The target is a winged helix-turn-helix domain-containing protein from Vibrionaceae.

Target sequence: MAWVNYKINSWLLITKENCLFKAGVSYVLEPRITKLLAFLAQHQGIVYNRDELIENVWDGAIVSDQVVTQSIFELRKILKKNGRRVLDHYNP

Starting binder: SSKIDEEFLKKALSDLEKENFSKEEKEFIRKMIELFVFGPEEFKSFKEFLKESNKIIEDYEKKTGKSAKDEKIEDFIERYAIASIKALMNVEKQ

Computed backbone of the complex, before any changes:
Amino acid sequence: MAWVNYKINSWLLITKENCLFKAGVSYVLEPRITKLLAFLAQHQGIVYNRDELIENVWDGAIVSDQVVTQSIFELRKILKKNGRRVLDHYNP
Amino acid sequence: SSKIDEEFLKKALSDLEKENFSKEEKEFIRKMIELFVFGPEEFKSFKEFLKESNKIIEDYEKKTGKSAKDEKIEDFIERYAIASIKALMNVEKQ
């Protein structure tokens, strides 16, 4: 299927490459983080719970609460760095 | 971004006050939502974030004798944790 890219704030999410790109710099994402971010970008007006996320992002696989929580933590951390500086391969 | 987080939290807590949770449950939910909103910037690692999460959970369970693993409580926290991500996103289709 065709890959869909999203402009999120100042970044271009390049879903096929698993990266956020800005001004010649890319930040590599784990594929699951790419998929979660793309899913949220596609579905802006919808409120999700954990089960809905697992079904759409983890394809209904059995995942621990900690994996979902960690994905949320990482996304907020990535997005909070977005507004002031170009992200270089830093990921806490 | 700080202003966005504060406005998001204000709305989330307003929504929480409308729910049929006990006072202790609302306090727990508030602390968890605040952790998701501010914690990623405050804590250097997910491990330290998780330690704080576990402390909030343990304090609630000790204070109330109830389990934090309640479907309605978890659903509210997770929906608003996810919504906090979306509040940071300004999306344009390419």
């Amino acid at each position: 299927m065709a890959w869909v890219n999203y402009k999120i704030n100042s970044w271009l999410l390049i879903t096929k490459e698993n990266c956020l790109f800005k001004a010649g710099v890319s930040y590599v994402l784990e594929p699951r983080i790419t998929k979660l971010l793309a899913f949220l970008a596609q579905h802006q007006g919808i409120v999700y719970n954990r089960d809905e996320l697992i079904e759409n992002v983890w394809d209904g696989a059995i995942v621990s609460d900690q994996v979902v929580t960690q994905s949320i933590f990482e996304l907020r951390k990535i997005l909070k760095k977005n507004g002031r500086r170009v992200l270089d391969h830093y990921n806490p | 971004s700080s202003k966005i987080d504060e406005e998001f939290l204000k709305k989330a807590l307003s929504d929480l006050e409308k729910e049929n949770f006990s006072k202790e449950e609302k306090e727990f939910i508030r602390k968890m939502i605040e952790l998701f909103v501010f914690g990623p910037e405050e804590f250097k690692s997910f491990k330290e974030f998780l330690k704080e999460s576990n402390k909030i959970i343990e304090d609630y369970e000790k204070k109330t004798g109830k389990s934090a693993k309640d479907e309605k409580i978890e659903d509210f926290i997770e929906r608003y944790a996810i919504a906090s991500i979306k509040a940071l996103m300004n999306v344009e289709k390419q």

All structures and binding outcomes described here were predicted by computation, and none was measured.

Round 1 introduced E74K + K86E, both in the binder's fourth helix, and the modelled interaction got stronger. Binder Glu74 had sat near the like-charged target Asp65, and lysine turned that likely repulsion into a salt bridge. Glu86 stayed against target Leu40 but gave up the lysine's contact with target Gln44 and its hydrogen bonds to the backbone of His43 and Ile46. The charge pairing is the more plausible benefit, though it was not isolated. This design became the running best.

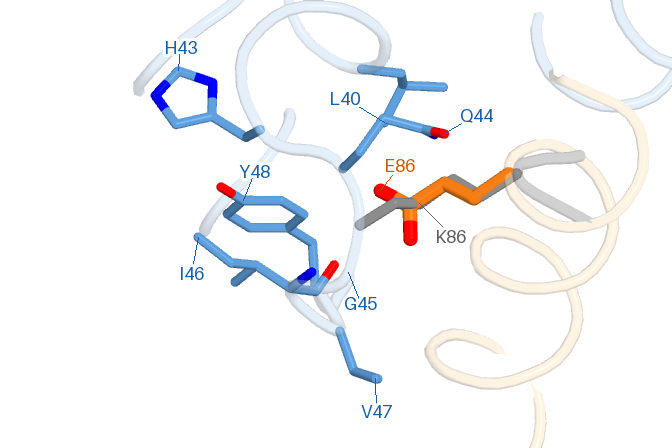
K86E near target Leu40, His43, Gln44 and Ile46, with the old side chain gray, the new one orange and target residues blue. Throughout, dashed lines are the polar contacts of just the one model drawn; the text follows the consensus of the predictions, so the two can differ.

In round 2, D5A + V37S + D75H was predicted to destabilize the complex severely. Alanine in the first helix removed Asp5's salt bridges to target Arg76 and Lys80, and His75 lost the hydrogen bond to target Asn49. Ser37 kept the backbone bond to target Arg76. Leaving the basic patch with less opposing charge probably contributed, and the running best stood.

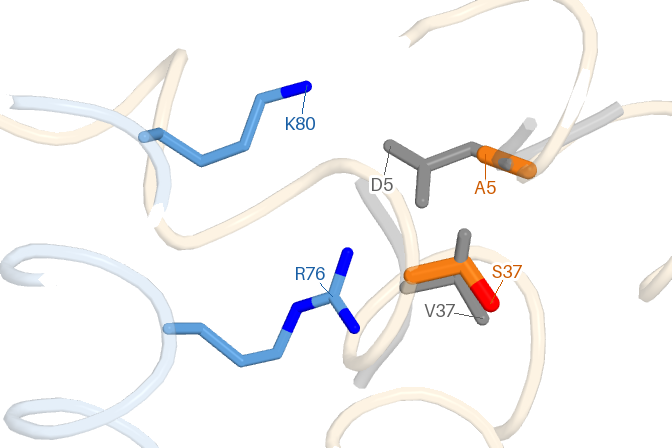
D5A + V37S beside target Arg76 and Lys80.

D5N + E92N, in round 3, weakened the modelled interaction and was dropped. Asn5 hydrogen-bonded to target Arg76 but, being neutral, could form no salt bridges. In the binder's tail, Asn92 retained the backbone pairing with target Lys7 while losing the packing against it. Both replacements removed an acid near basic target residues.

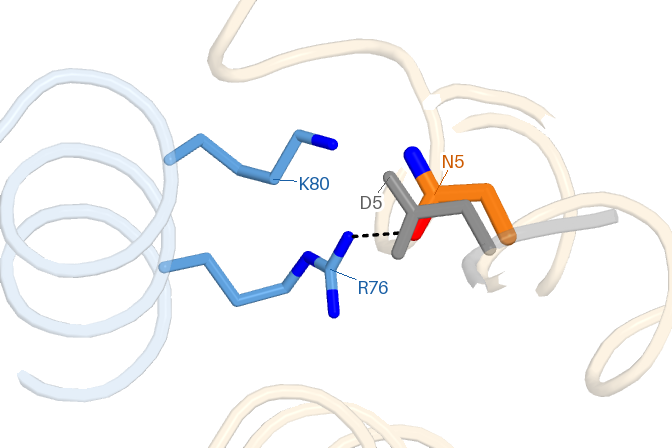
D5N with target Arg76 and Lys80.

Round 4 tried A81M + E86V, which left predicted stability about the same. Met81 touched target Ile72 as alanine had, and Val86 touched target Leu40 as glutamate had. The larger side chain at 81 found no new partner, and the charge at 86 seemed dispensable. Neither replacement was kept.

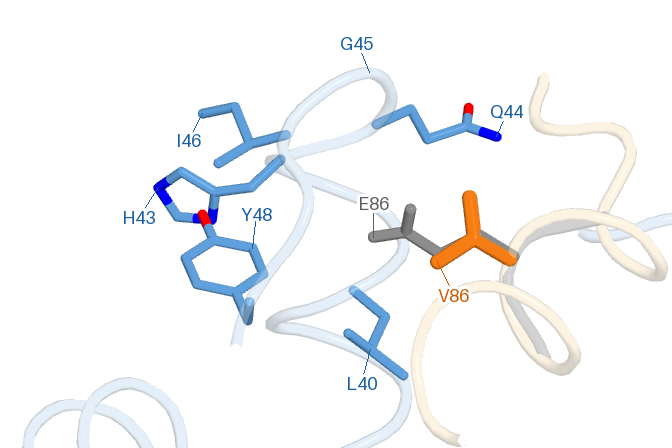
E86V near target Leu40 and the loop from His43 to Ile46.

With D75E + E78L + I82V in round 5, the modelled interaction grew stronger. All three lay in the fourth helix. The longer Glu75 traded a hydrogen bond to target Asn49 for packing against it and a bond to the backbone of target Arg50. Leu78 still rested on that arginine, but removed a negative charge close to target Asp65. The smaller Val82 left target Tyr48, Asn49, Leu53 and Ile72 and met Leu40 instead. Relief of repulsion may have helped, but the credit cannot be divided. All three were carried into the new running best.

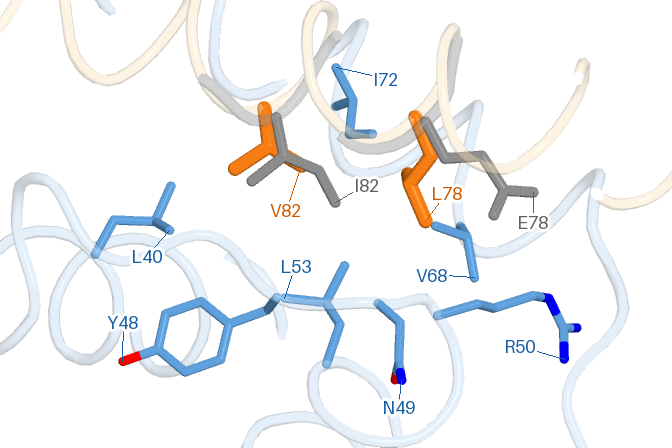
I82V + E78L among target Leu40, Tyr48, Arg50, Leu53 and Ile72.

Round 6, E42K + L78E + E86Q, was predicted to destabilize the complex. Binder position 42 had no lasting contact with either side chain. Glu78 stayed against target Arg50, while Gln86 settled on target Leu40 and bonded to the His43 backbone. Binder Glu75 lost its bond to the target Arg50 backbone. The result fit a preference for leucine at 78 without proving it, and the set was discarded.

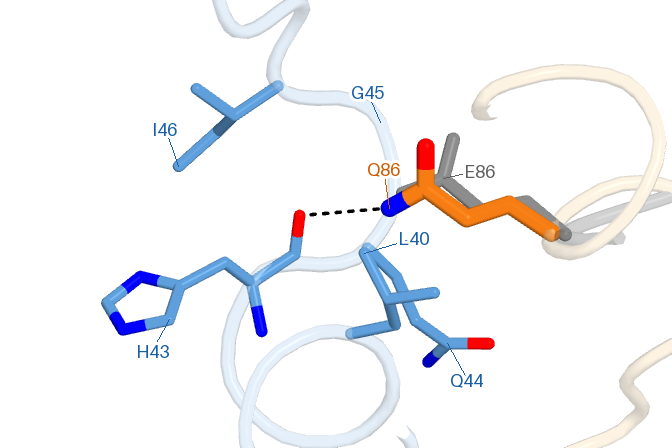
E86Q beside target Leu40 and His43.

The replacements in round 7 were D5E + L88K + V91N, and the modelled interaction became much weaker. Leu88, at the end of the fourth helix, had lain against target Arg76, Leu79 and Lys80. Lysine kept only the backbone bond to target Asn9 and brought positive charge to an already basic area. Asn91 lost valine's contacts with target Ala41 and Gln44, and Glu5 paired with target Arg76 but not Lys80. Lost nonpolar packing was a likely cost, and none was retained.

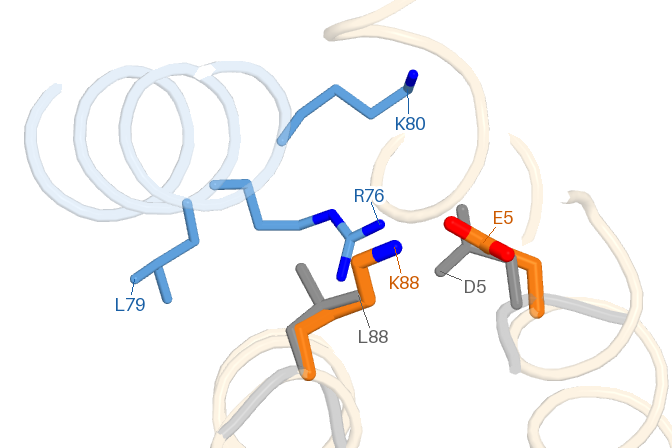
L88K + D5E around target Arg76, Leu79 and Lys80.

Round 8 placed V37E + E41F in the second helix, and a large destabilization was predicted. Glu37 gained salt bridges to target Arg76 and Lys80. Phe41 lay against target Lys80 and Arg84 but could not reproduce Glu41's salt bridges to them. The acid may not have been transferable between these sites, or Val37 may have supported the binder's own fold. The running best was unchanged.

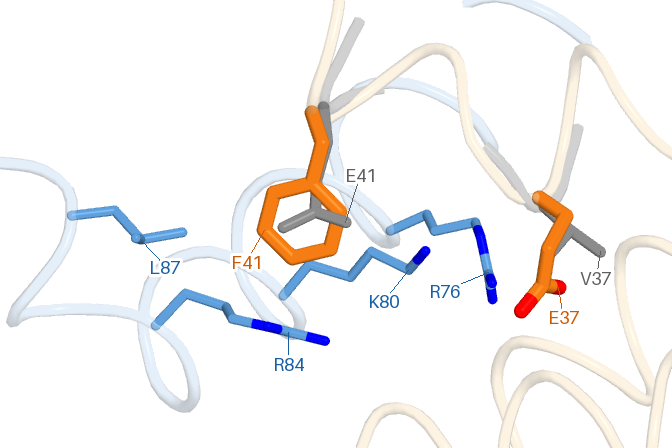
E41F + V37E facing target Arg76, Lys80 and Arg84.

The modelled interaction weakened in round 9, with R79K + I85Q. Lys79 preserved the arginine's contact with target Val47. Ile85, in the fourth helix, had nestled among target Leu40, Ile72, Leu75 and Arg76, and glutamine lost Leu40. A polar amide probably suited this largely hydrophobic pocket poorly. The pair was set aside.

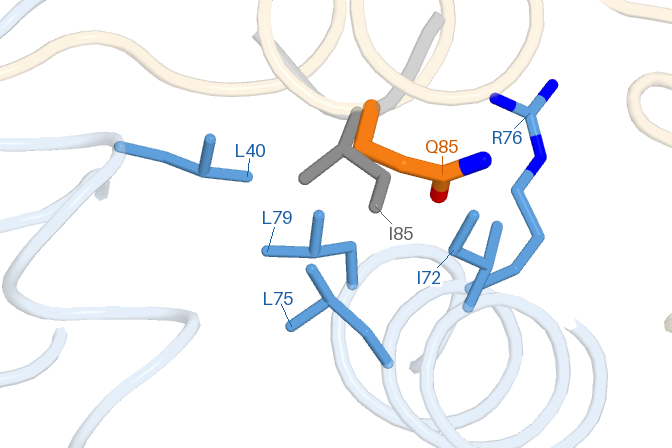
I85Q among target Leu40, Ile72, Leu75 and Arg76.

Round 10 combined I85R + E86D + L88F and was predicted to destabilize the complex greatly. Arg85 kept only target Arg76, abandoning the pocket's aliphatic residues, where a charge would be costly to bury. Phe88 held none of leucine's contacts, and Asp86 merely grazed target Leu40. With neighbouring hydrophobic anchors disrupted together, neither could take sole blame. The design was not adopted.

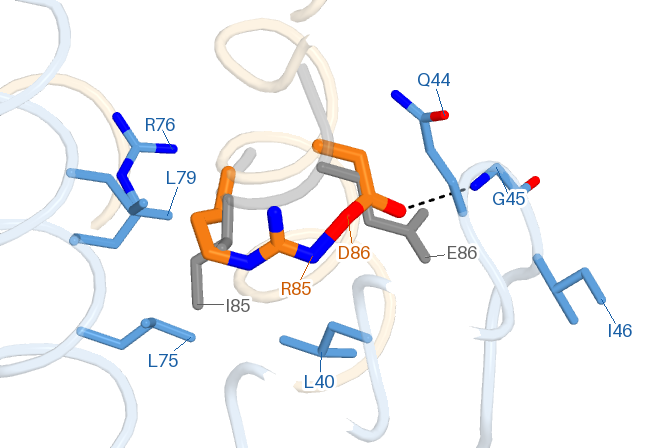
I85R + E86D near target Leu40, Gln44, Leu75 and Arg76.

P40R + F49V made the modelled interaction far weaker in round 11. Pro40, in the second helix, had fitted against target Phe73, Arg76 and Lys77. Arginine lost the Arg76 contact and the backbone bond to Lys77, and put its charge near target Lys77 and Arg84, which suggests repulsion. Val49, in the third helix, still reached target Phe73, though with a smaller side chain. Both were left behind.

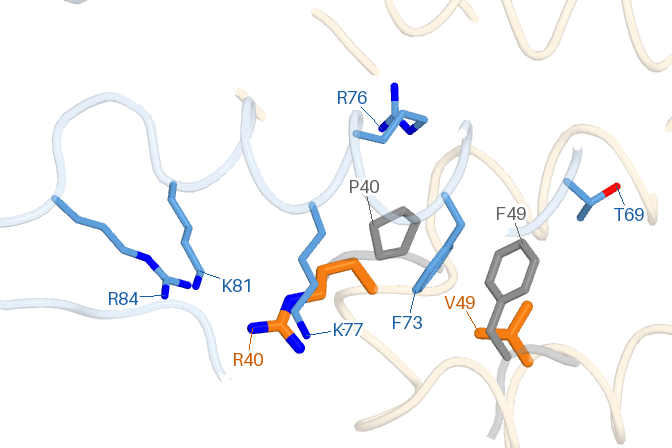
P40R + F49V with target Phe73, Arg76, Lys77 and Arg84.

For round 12, V37D + L88F + M89L, the prediction was a strongly destabilized complex. Asp37 formed a salt bridge to target Arg76 as binder Asp5 lost its own, so the acids may have competed. Phe88 retained only target Leu79. Leu89, at the start of the tail, stayed in methionine's hydrophobic site, exchanging target Ala41 for Leu79 and adding a backbone bond to Gln44. The running best remained in place.

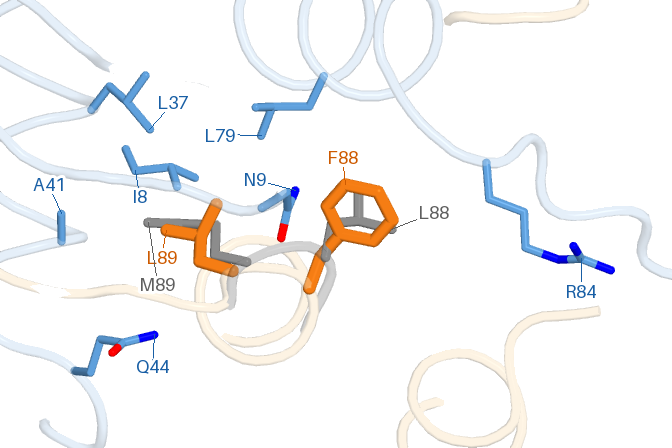
M89L + L88F near target Ile8, Leu37, Gln44 and Leu79.

Round 13 altered the tail with M89F + E92W, giving a weaker modelled interaction. Phe89 kept methionine's contacts with target Ile8, Leu37, Leu40 and Ala41 and added Gln44. Trp92, however, lost the backbone pairing with target Lys7, and binder Asn90 lost a bond to target Asn9. The bulkier residues may have pulled the tail off the target's strand. Neither was carried forward.

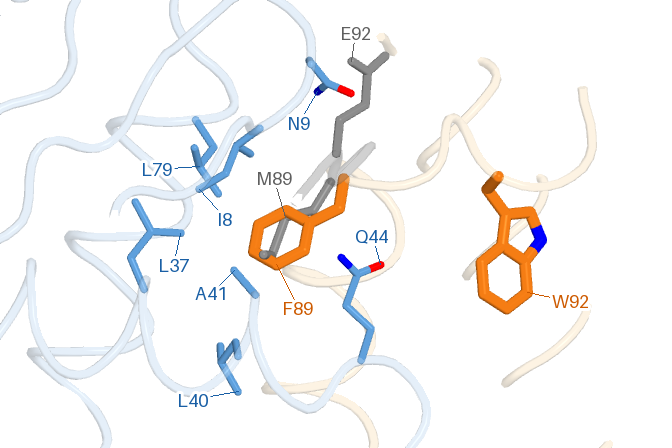
M89F + E92W around target Ile8, Asn9, Leu37, Leu40 and Ala41.

In round 14, D5Y + E86D was predicted to destabilize the complex. Tyr5 offered a hydrogen bond to target Arg76 in place of the aspartate's salt bridges. Asp86 gained hydrogen bonds to target Gln44 and the Gly45 backbone, but binder Met89 slipped from target Leu37 and Ala41. The new polar contacts apparently did not repay the lost charge and packing, so the running best held.

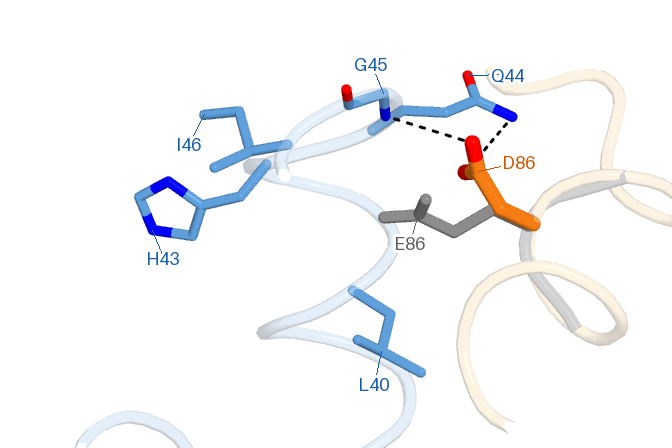
E86D beside target Gln44 and Gly45.

A much weaker modelled interaction followed F36N + E75W + V91S in round 15. Asn36, in the second helix, kept the backbone bond to target Arg76 but lost phenylalanine's cover of target Thr69 and Ile72. Trp75 leaned on target Asn49 and Arg50 without glutamate's hydrogen bond, and Ser91 let go of target Ala41 and Gln44. Losing nonpolar contact at separate sites probably added up, and the set was dropped.

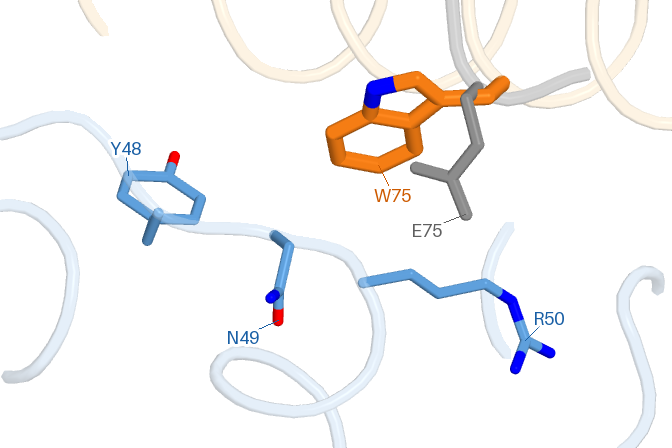
E75W against target Asn49 and Arg50.

Round 16 brought F36L + V37Y + F46M, with severe predicted destabilization. Even the hydrophobic Leu36 failed to hold target Thr69 and Ile72, suggesting that the ring's size mattered. Tyr37 made only the existing backbone bond to target Arg76. Met46, in the third helix, kept target Gln70 and Phe73 but shifted from Gln66 and Thr69 toward Glu74. None entered the running best.

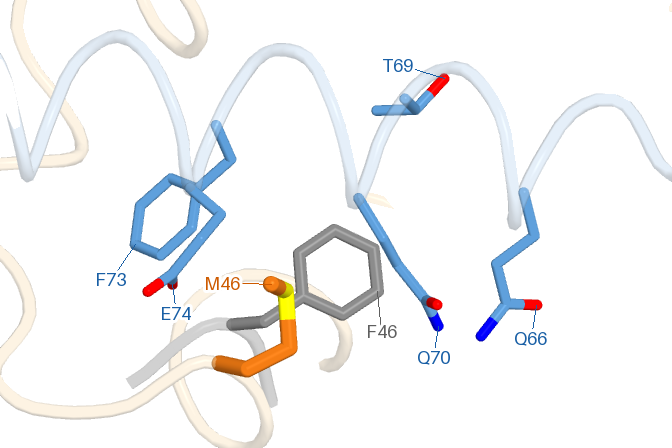
F46M along target Gln66, Thr69, Gln70, Phe73 and Glu74.

D5E + K93E, in round 17, made no appreciable difference to the modelled interaction and was not kept. Glu5 maintained the salt bridges to target Arg76 and Lys80, while binder position 93 stayed clear of the target. Either acid thus appeared to serve at position 5, which pointed to L88K or V91N as the trouble in round 7.

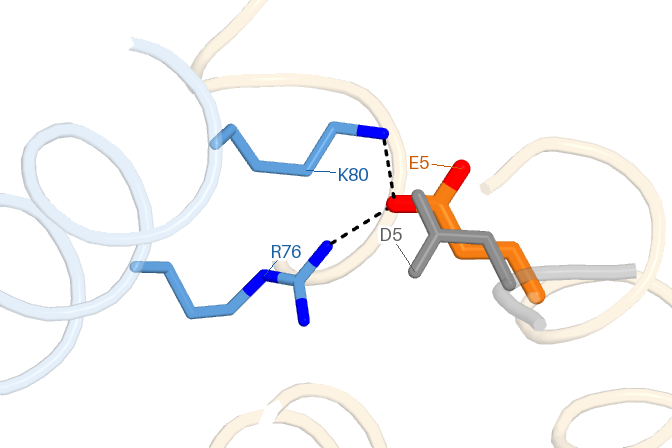
D5E next to target Arg76 and Lys80.

Round 18, P40R + E41D + V91E, weakened the modelled interaction. Arg40 again met like charges, this time target Arg76 and Lys80. The shorter Asp41 lost the salt bridges to target Lys80 and Arg84, so reach seemed to matter here. Glu91 exchanged valine's packing for a backbone bond to target Asn9, while binder Asn90 and Glu92 lost their backbone pairings. The running best stayed.

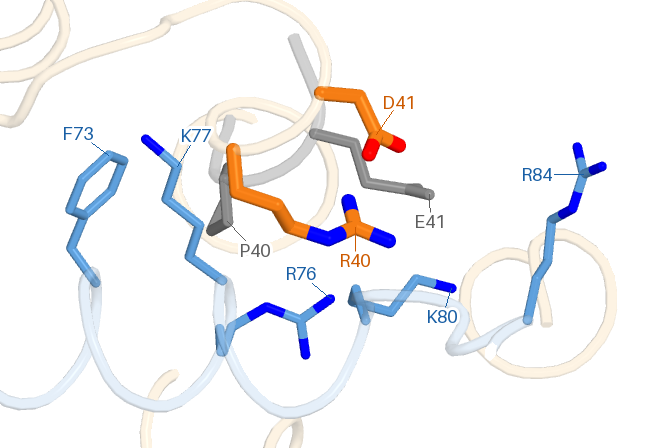
P40R + E41D facing target Arg76, Lys77, Lys80 and Arg84.

In round 19, S84F + M89K was predicted to destabilize the complex sharply and was discarded. Phe84, in the fourth helix, touched target Arg76 without serine's hydrogen bonds, and binder Asp5 lost its salt bridge to that arginine. Lys89 bonded to target Gln44 and the Leu40 backbone but retained only Ile8 of methionine's packing partners, probably a poor exchange in a hydrophobic site.

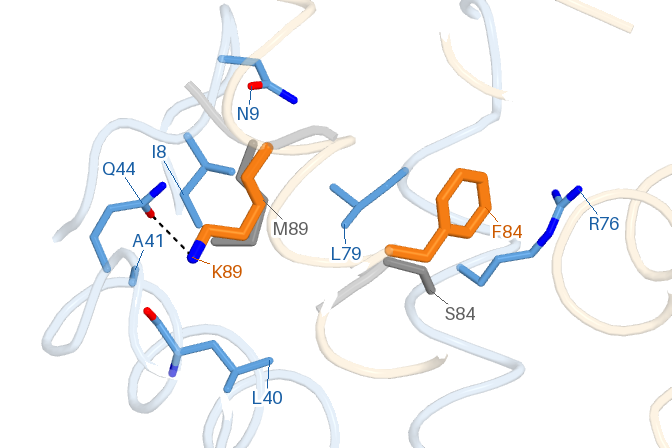
M89K + S84F among target Ile8, Leu40, Gln44 and Arg76.

The best design overall came from round 5 and carried E74K + D75E + E78L + I82V + K86E. Its modelled interaction was far stronger than the starting binder's, and its interface was predicted with confidence.

Final binder: SSKIDEEFLKKALSDLEKENFSKEEKEFIRKMIELFVFGPEEFKSFKEFLKESNKIIEDYEKKTGKSAKDEKIKEFILRYAVASIEALMNVEKQ

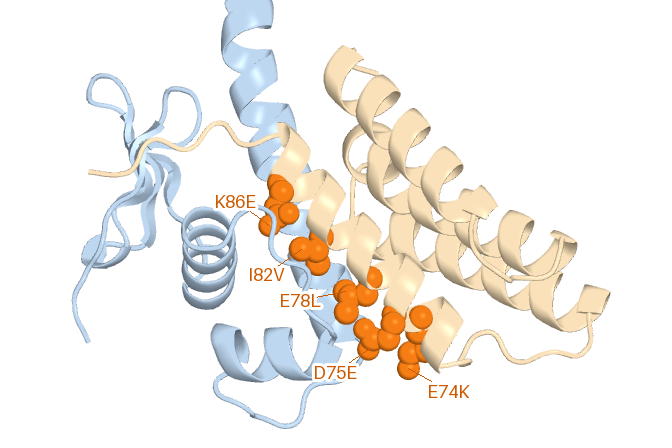
The final complex, with the target pale blue, the binder pale orange and side chains that differ from the start as orange spheres.

Since replacements always came in groups, preferences at single positions remain inferences. The predictions favored a nonpolar core, with binder Ile85 in the pocket of target Leu40, Ile72 and Leu75, Leu88 against target Leu79, Met89 against target Ile8 and Leu37, and Val91 against target Ala41. Binder Phe36, Pro40, Phe46 and Phe49 covered the target helix bearing Thr69, Ile72 and Phe73.

Around that core, the predictions favored complementary charge: either acid at binder position 5 and glutamate at 41 for target Arg76, Lys80 and Arg84, and lysine at 74 with a neutral leucine at 78 near target Asp65. Glu75 and Val82 accompanied that leucine in the improved fourth helix. Binder Ser84 supplied hydrogen bonds to target Arg76, and the tail's backbone paired with target Lys7 and Asn9, while positions 81, 86 and 93 tolerated some change.

The predictions argued against positive charge at binder positions 40 or 88, polar residues at 85, 89 or 91, loss of the rings at 36, 46 or 49, and bulky groups at 84, 88 or 92. Every design that replaced binder Val37 fared far worse, even with a new salt bridge there, so the predictions favored keeping it.